Changing a minibinder against a DUF6894 protein

The target was a DUF6894 domain-containing protein from Alphaproteobacteria, and the sequence used may represent one domain of it.

Target sequence: MPRYYFDAYDQSDLTRDEEGIHCDLRSEIQERAIDALPDMARDALPNGPNHDFRIQVRDESDRVVFRATLTLTSEWFEGGPAR

Starting minibinder, 64 residues: MSIATLIVSFTDLEEGEYAEIKIDKDGNILEMIAESYDDDDELYEEIPEDFLKIAKEIVEILNQ

Folding the sequences together gives this model.
């Protein structure tokens, strides 16, 4: 049974998926990777004028087979948000 | 005044597929690109609706 691992990048912070998920269909891999992006954004945004999220899907041979990214680009005329 | 642009993309490395959607802060789609070099002549005119829903959800977070 094919197993896939969904590594999550929040900017440069990597969270490796060491458990993996069994997927029989390629569409399941794509859907799951893309659906992870809003959850990450909800937890981290707003956080500055630029933010980058990425999900990389690896197979059991540690090869990256799918990548989904979310990039926020914004411009603030007065120095950006304060935290 | 702030200007925000959201770019969501995916790349299928085994099928050679790429898609990108660019959305402004109001949720308007500015640009959609979909390509496949797998000999399908389809540009991806069918960006998954779940993809659009997710992008709009993120825009709402940005506007909070």
């Amino acid at each position: 049974m094919p197993r896939y691992y969904f590594d999550a990048y929040d900017q440069s912070d990597l969270t490796r998926d060491e458990e993996g998920i069994h997927c029989d269909l390629r569409s399941e891999i794509q859907e799951r990777a893309i659906d992870a992006l809003p959850d990450m954004a909800r937890d981290a945004l707003p956080n500055g004028p630029n933010h980058d999220f990425r999900i990389q899907v690896r197979d059991e041979s540690d090869r990256v087979v799918f990548r989904a990214t979310l990039t926020l680009t914004s411009e603030w005329f007065e120095g950006g948000p304060a935290r | 005044m702030s200007i925000a642009t959201l770019i969501v993309s995916f790349t299928d490395l085994e099928e050679g597929e790429y898609a990108e959607i660019k959305i402004d802060k109001d949720g308007n789609i500015l640009e959609m690109i979909a390509e496949s070099y797998d000999d399908d002549d389809e540009l991806y005119e069918e960006i998954p609706e779940d993809f659009l829903k997710i992008a709009k959800e993120i825009v709402e977070i940005l506007n909070q």

The site combined a target strand, running from V65 through T73, with a helical face carrying I34, P38 and R42. The binder's first strand paired with that strand through backbone hydrogen bonds, while its helix lay against the helical face. None of these binders was made or assayed, so every structure and outcome here is a prediction.

Each variant was built on the baseline, meaning the best design so far, and compared with it. Below, binder residues are given by position, and names such as L70 always belong to the target.

The first variant changed L to Q at position 6, L to V at position 13 and L to I at position 62. These leucines had touched L70 and L72 from the binder's strand, V64 and V65 from the following loop, and L45 and L72 from its helix, respectively. Predicted affinity fell sharply. No reliable pose emerged, perhaps because a polar glutamine suited its hydrophobic neighbors poorly, though any of the changes could have contributed.

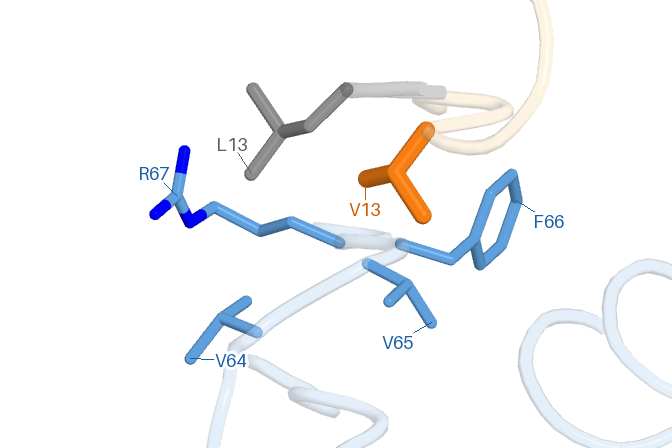
L to V at position 13, overlaid on the earlier pose, with the old side chain gray, the new one orange and target V64 through R67 blue. Dashes in these pictures mark polar contacts in a single prediction; the text follows the consensus of the predictions, so the two can differ.

Next came I to V at position 7, whose backbone bonded to T71, and F to L at position 51, a helix residue resting against I34. The variant scored above the baseline and replaced it. Valine kept the backbone bond, while leucine made no lasting target contact, so the contacts did not explain the gain.

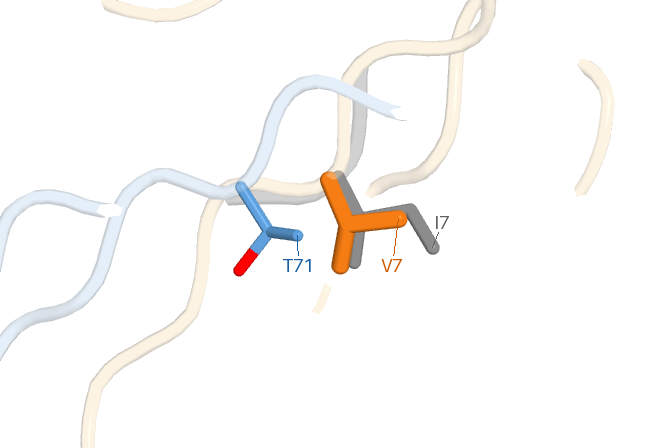
I to V at position 7, beside target T71.

Two strand residues were then changed, L to A at position 6 and F to L at position 10. The former had touched L70, and the latter I34, F66 and A68. The pair was predicted to boost binding and was carried forward. Alanine only grazed L70 through L72, and leucine kept the ring's partners. Position 1 gained S74, position 3 traded E75 and F77 for P46 and L72, and position 62 lost its packing against L72. Smaller side chains may have let the strand settle differently.

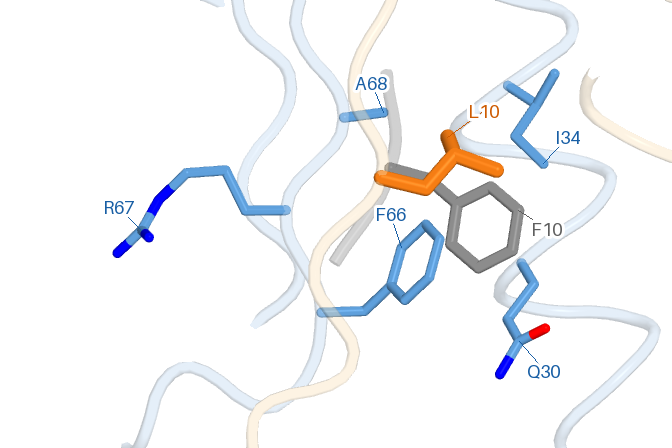
F to L at position 10, among target Q30, I34, F66 and A68.

The following variant combined T to Q at position 5 with L to G at position 13. Threonine had shared a backbone bond with T73, and leucine one with V65 while lying against V64 and V65. This combination was computed to be strongly unfavorable. The binder could not be placed with confidence, possibly because glycine removed a hydrophobic contact and loosened the loop.

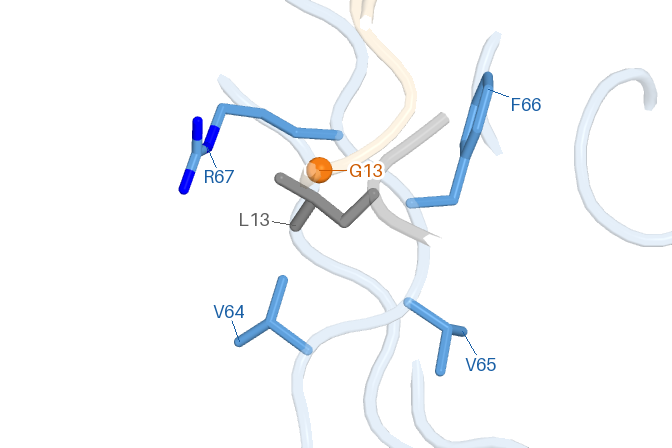
L to G at position 13, near target V64 through R67.

In the helix, I to V at position 61 shortened a side chain that touched P38, A41 and R42. Predicted affinity hardly moved, and isoleucine stayed. Valine reached only A41, suggesting that the other contacts at this position added little.

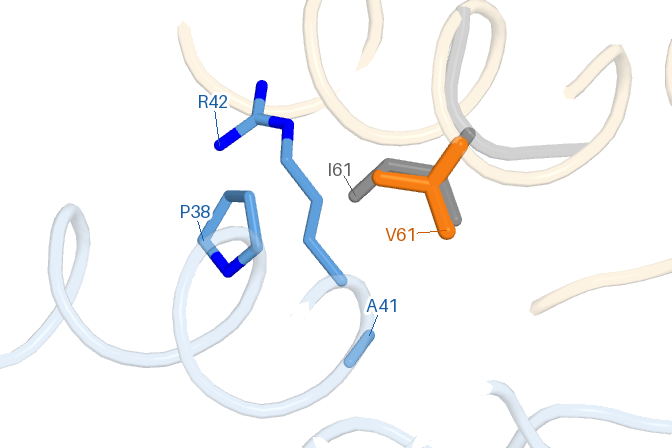
I to V at position 61, facing target P38, A41 and R42.

Another variant changed V to I at position 7, paired with T71, and L to K at position 13, against V64 and V65. It scored far below the baseline and gave no dependable pose. Isoleucine had been accommodated in the starting design, so the likelier cause was lysine, which would bring a charge to two nonpolar valines.

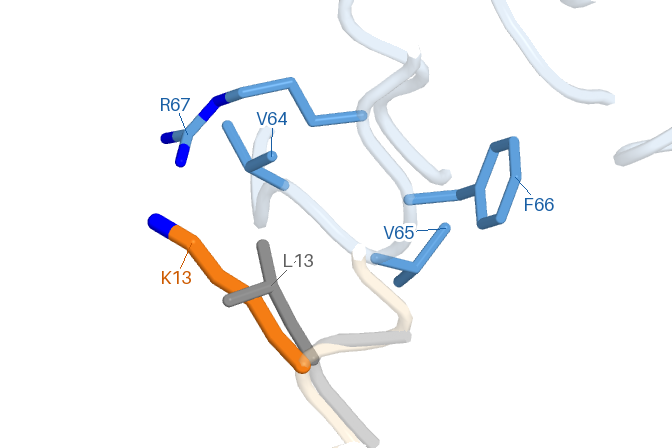
L to K at position 13, near target V64 through R67.

The backbone partner of T71 was then changed alone, V to T at position 7. The result was computed to be about neutral, and valine remained. The bond persisted, although position 50 lost contact with I34. Threonine has valine's branched shape and also suits strands, which probably sufficed for a contact made through the backbone.

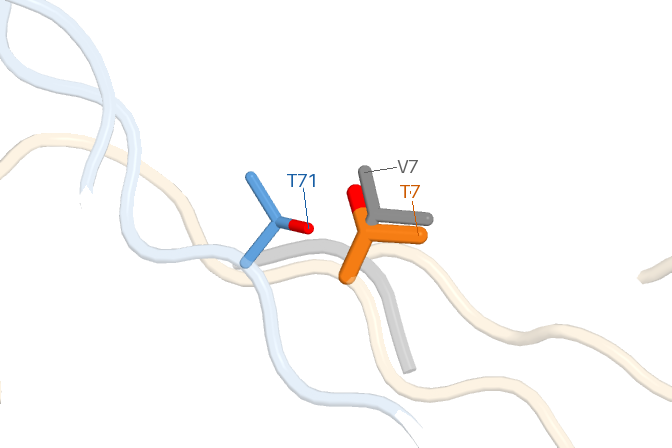
V to T at position 7, beside target T71.

L to A at position 10 was tried with L to R at position 62. The first leucine had met I34, F66 and A68, while the second only brushed L72. The variant scored about level with the baseline and was not kept. Alanine retained only F66, whereas arginine touched A41 and L72 and hydrogen-bonded to the A41 backbone. Along with other contact shifts, gains on the helix may have offset losses on the strand.

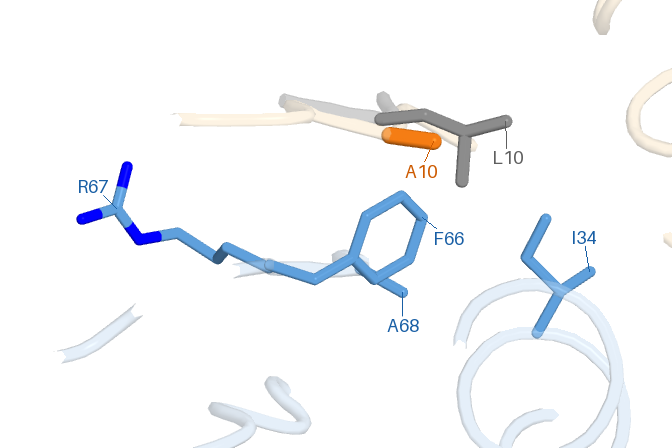
L to A at position 10, among target I34, F66 and A68.

Near the binder's amino terminus came M to S at position 1 and A to K at position 4. Methionine had touched S74, and alanine had touched E75 and shared a backbone bond with T73. Predicted affinity rose, making this the baseline. Serine had no persistent partner and lysine only skimmed T73 and S74, but position 3 regained its backbone bond to E75 while leaving P46 and L72. That rearrangement may have helped, though the contacts gave no clear explanation.

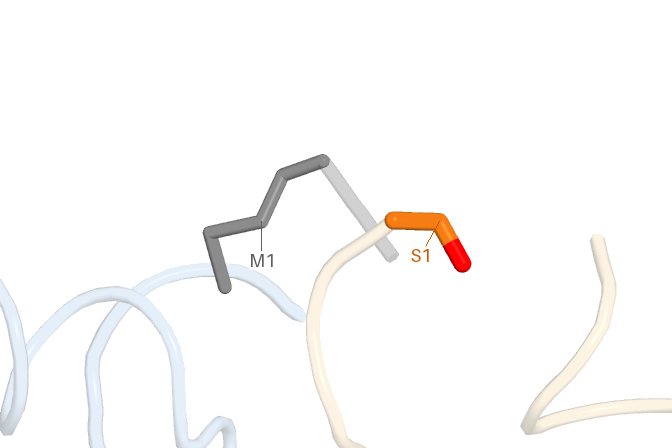
M to S at position 1, with the old binder overlaid on the new pose and no target residue close enough to draw.

The next changes were E to Q at position 15 and E to Y at position 57. These glutamates had formed salt bridges with R26 and R42, respectively, and the second also touched P38. Predicted binding was essentially unchanged, so both stayed. Glutamine scarcely reached R26, tyrosine kept P38, and position 14 gained contact with R26. Exposed salt bridges often contribute little because water competes for the charges, which may have applied here.

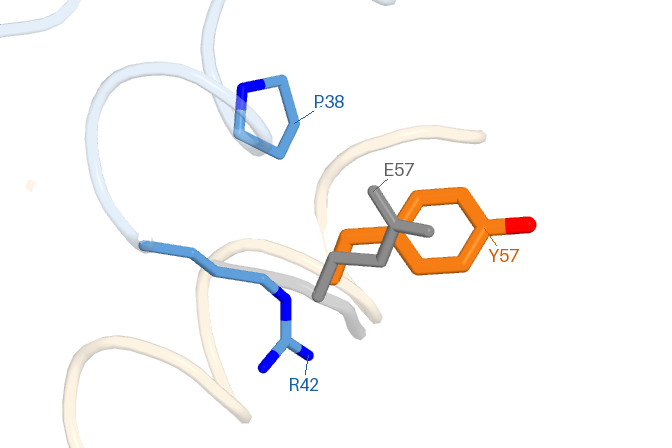
E to Y at position 57, facing target P38 and R42.

A to Y at position 6 accompanied I to P at position 61. Alanine had lightly touched L70 through L72, and isoleucine had rested on P38 and A41. The pair was expected to reduce affinity greatly. Tyrosine packed against L70 and L72, but proline made only glancing contacts, and both the position 57 salt bridge to R42 and a hydrogen bond from position 9 to T69 disappeared. Proline lacks a backbone amide hydrogen and may have distorted the helix, though crowding by tyrosine was also possible.

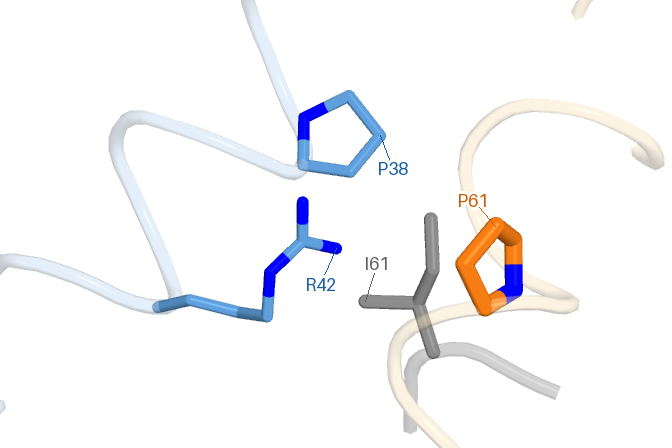
I to P at position 61, near target P38 and R42, with the old binder overlaid on the new pose.

Within the strand, T to P at position 5 and V to M at position 7 altered the backbone partners of T73 and T71. Predicted affinity fell steeply, and no trustworthy pose was found. Proline was the likelier cause, since it cannot donate a backbone hydrogen bond and fits poorly into paired strands.

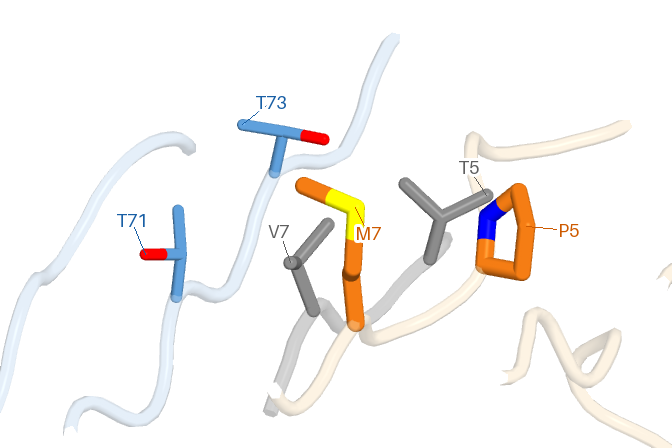
V to M at position 7 and T to P at position 5, beside target T71 and T73.

A single change followed, I to Y at position 3, where isoleucine had shared a backbone bond with E75. It was expected to enhance affinity and joined the baseline. Tyrosine lay against P46, N47, G48 and L72 through S74, and hydrogen-bonded to the backbones of N47 and G48. Position 4 regained its bond to T73, while position 2 lost W76. A ring tipped with a hydroxyl offers both packing and hydrogen bonding, which probably let it bridge the target's loop and strand.

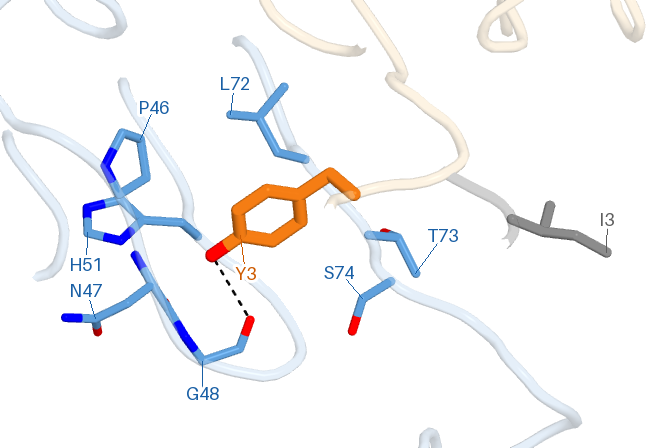
I to Y at position 3, among target P46 through G48 and L72 through S74, with the old binder overlaid on the new pose.

L to F at position 10 was then paired with E to S at position 14. Leucine had touched Q30, I34, F66 and A68, and glutamate had touched R26 and V65 near the like-charged D59. Predicted affinity held steady, and the baseline stood. Phenylalanine kept the same partners and serine made only faint contact, while positions 50 and 51 gained Q30 and I34, respectively. Neither extra bulk nor removing the charge brought an evident benefit in this combination.

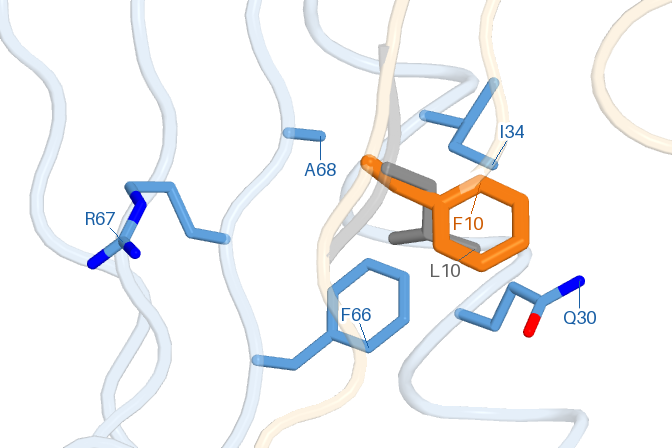
L to F at position 10, among target Q30, I34, F66 and A68.

Three changes came together: S to T at position 1, A to E at position 6 and L to I at position 10. Serine had no regular partner, alanine grazed L70 through L72, and leucine met Q30, I34, F66 and A68. The set was predicted to diminish binding severely. With no credible pose the cause was uncertain, but placing glutamate's charge beside L70 and L72 was a plausible one.

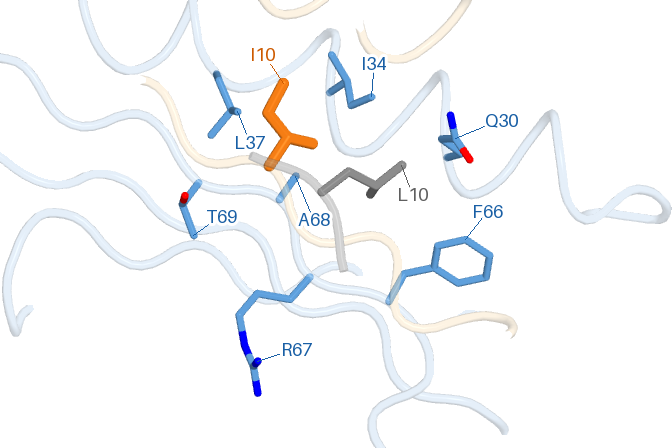
L to I at position 10, overlaid on the earlier pose, among target Q30, I34, L37, F66 and A68.

Y to V at position 3 replaced the ring lying between the target's loop and strand, while K to Y at position 56 altered a helix residue without a stable target contact. The variant scored below the baseline. Valine made just the backbone bond to E75, position 4 lost its bond to T73, and position 56 still had no partner. This supported the inference that tyrosine's contacts at position 3 mattered.

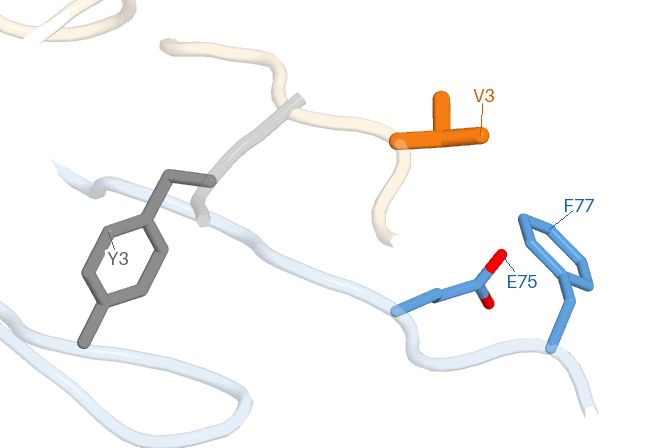
Y to V at position 3, near target E75 and F77, with the old binder overlaid on the new pose.

Another variant carried A to V at position 6, L to N at position 10 and L to F at position 13. The old residues had, in turn, brushed L70 through L72, packed around I34 and F66, and covered V64 and V65. The outcome was computed to be highly unfavorable. No pose was convincing, perhaps because polar asparagine would shed water to enter a largely hydrophobic patch, although its effect was not isolated.

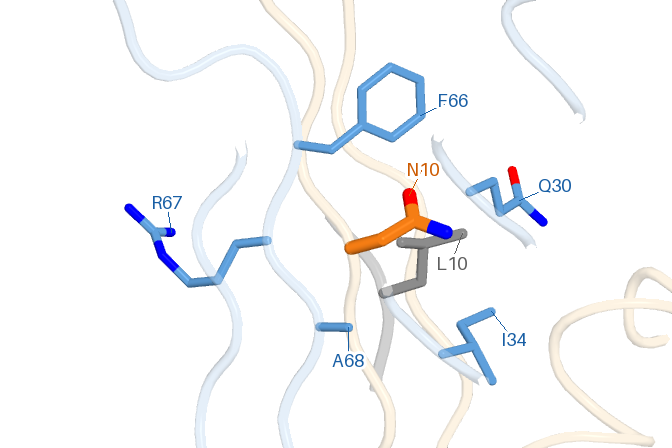
L to N at position 10, overlaid on the earlier pose, among target Q30, I34, F66 and A68.

L to M at position 10 and L to F at position 13 were combined with S to K at position 36. The leucines had occupied the patches around I34 and V65, while serine, on the binder's third strand, had no steady partner. Predicted affinity rose, and all three changes were kept. Methionine touched Q30, I34 and F66. Phenylalanine preserved the contacts with V64 and V65 and extended to F66 and R67, while lysine stayed clear of the target. Position 50 also gained a hydrogen bond to Q30, and position 51 met I34. Broader packing probably helped, and phenylalanine alone seemed unlikely to explain the preceding variant's fall.

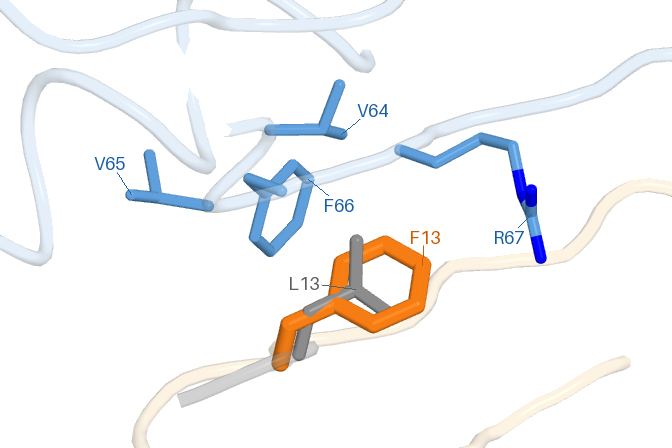
L to F at position 13, near target V64 through R67.

This last variant was the best overall, scoring far above the starting design with a confidently predicted interface.

Final sequence: SSYKTAVVSMTDFEEGEYAEIKIDKDGNILEMIAEKYDDDDELYEEIPEDLLKIAKEIVEILNQ

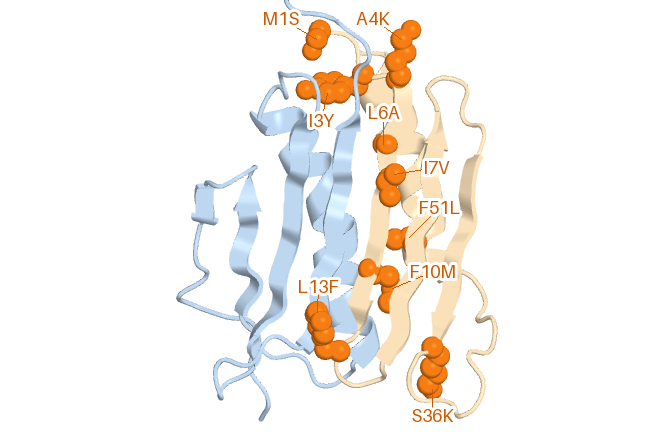
The final complex, with the target pale blue, the binder pale orange and side chains that differ from the start as orange spheres.

For this target, the predictions favored an unbroken binder strand, with positions 4, 5, 7, 9, 11 and 13 making backbone bonds from T73 back to V65. Valine or threonine served at position 7. Aromatic residues suited both ends: tyrosine at position 3, the only gain isolated by a single change, and phenylalanine at position 13, where leucine also served. Between them, the favored designs had a small alanine at position 6 and a nonpolar residue, such as methionine or leucine, at position 10 against I34 and F66.

On the binder's helix, the favored designs kept aliphatic side chains at positions 51, 54, 58 and 61 to cover I34, P38, A41 and L70, while the salt bridges from helix position 57 and loop position 15 appeared replaceable. The predictions argued against proline in the paired strand or helix, polar or charged residues at position 6, asparagine at position 10, and glycine, lysine or possibly valine at position 13. Those cautions remained inferences, because each came from a variant with more than one change.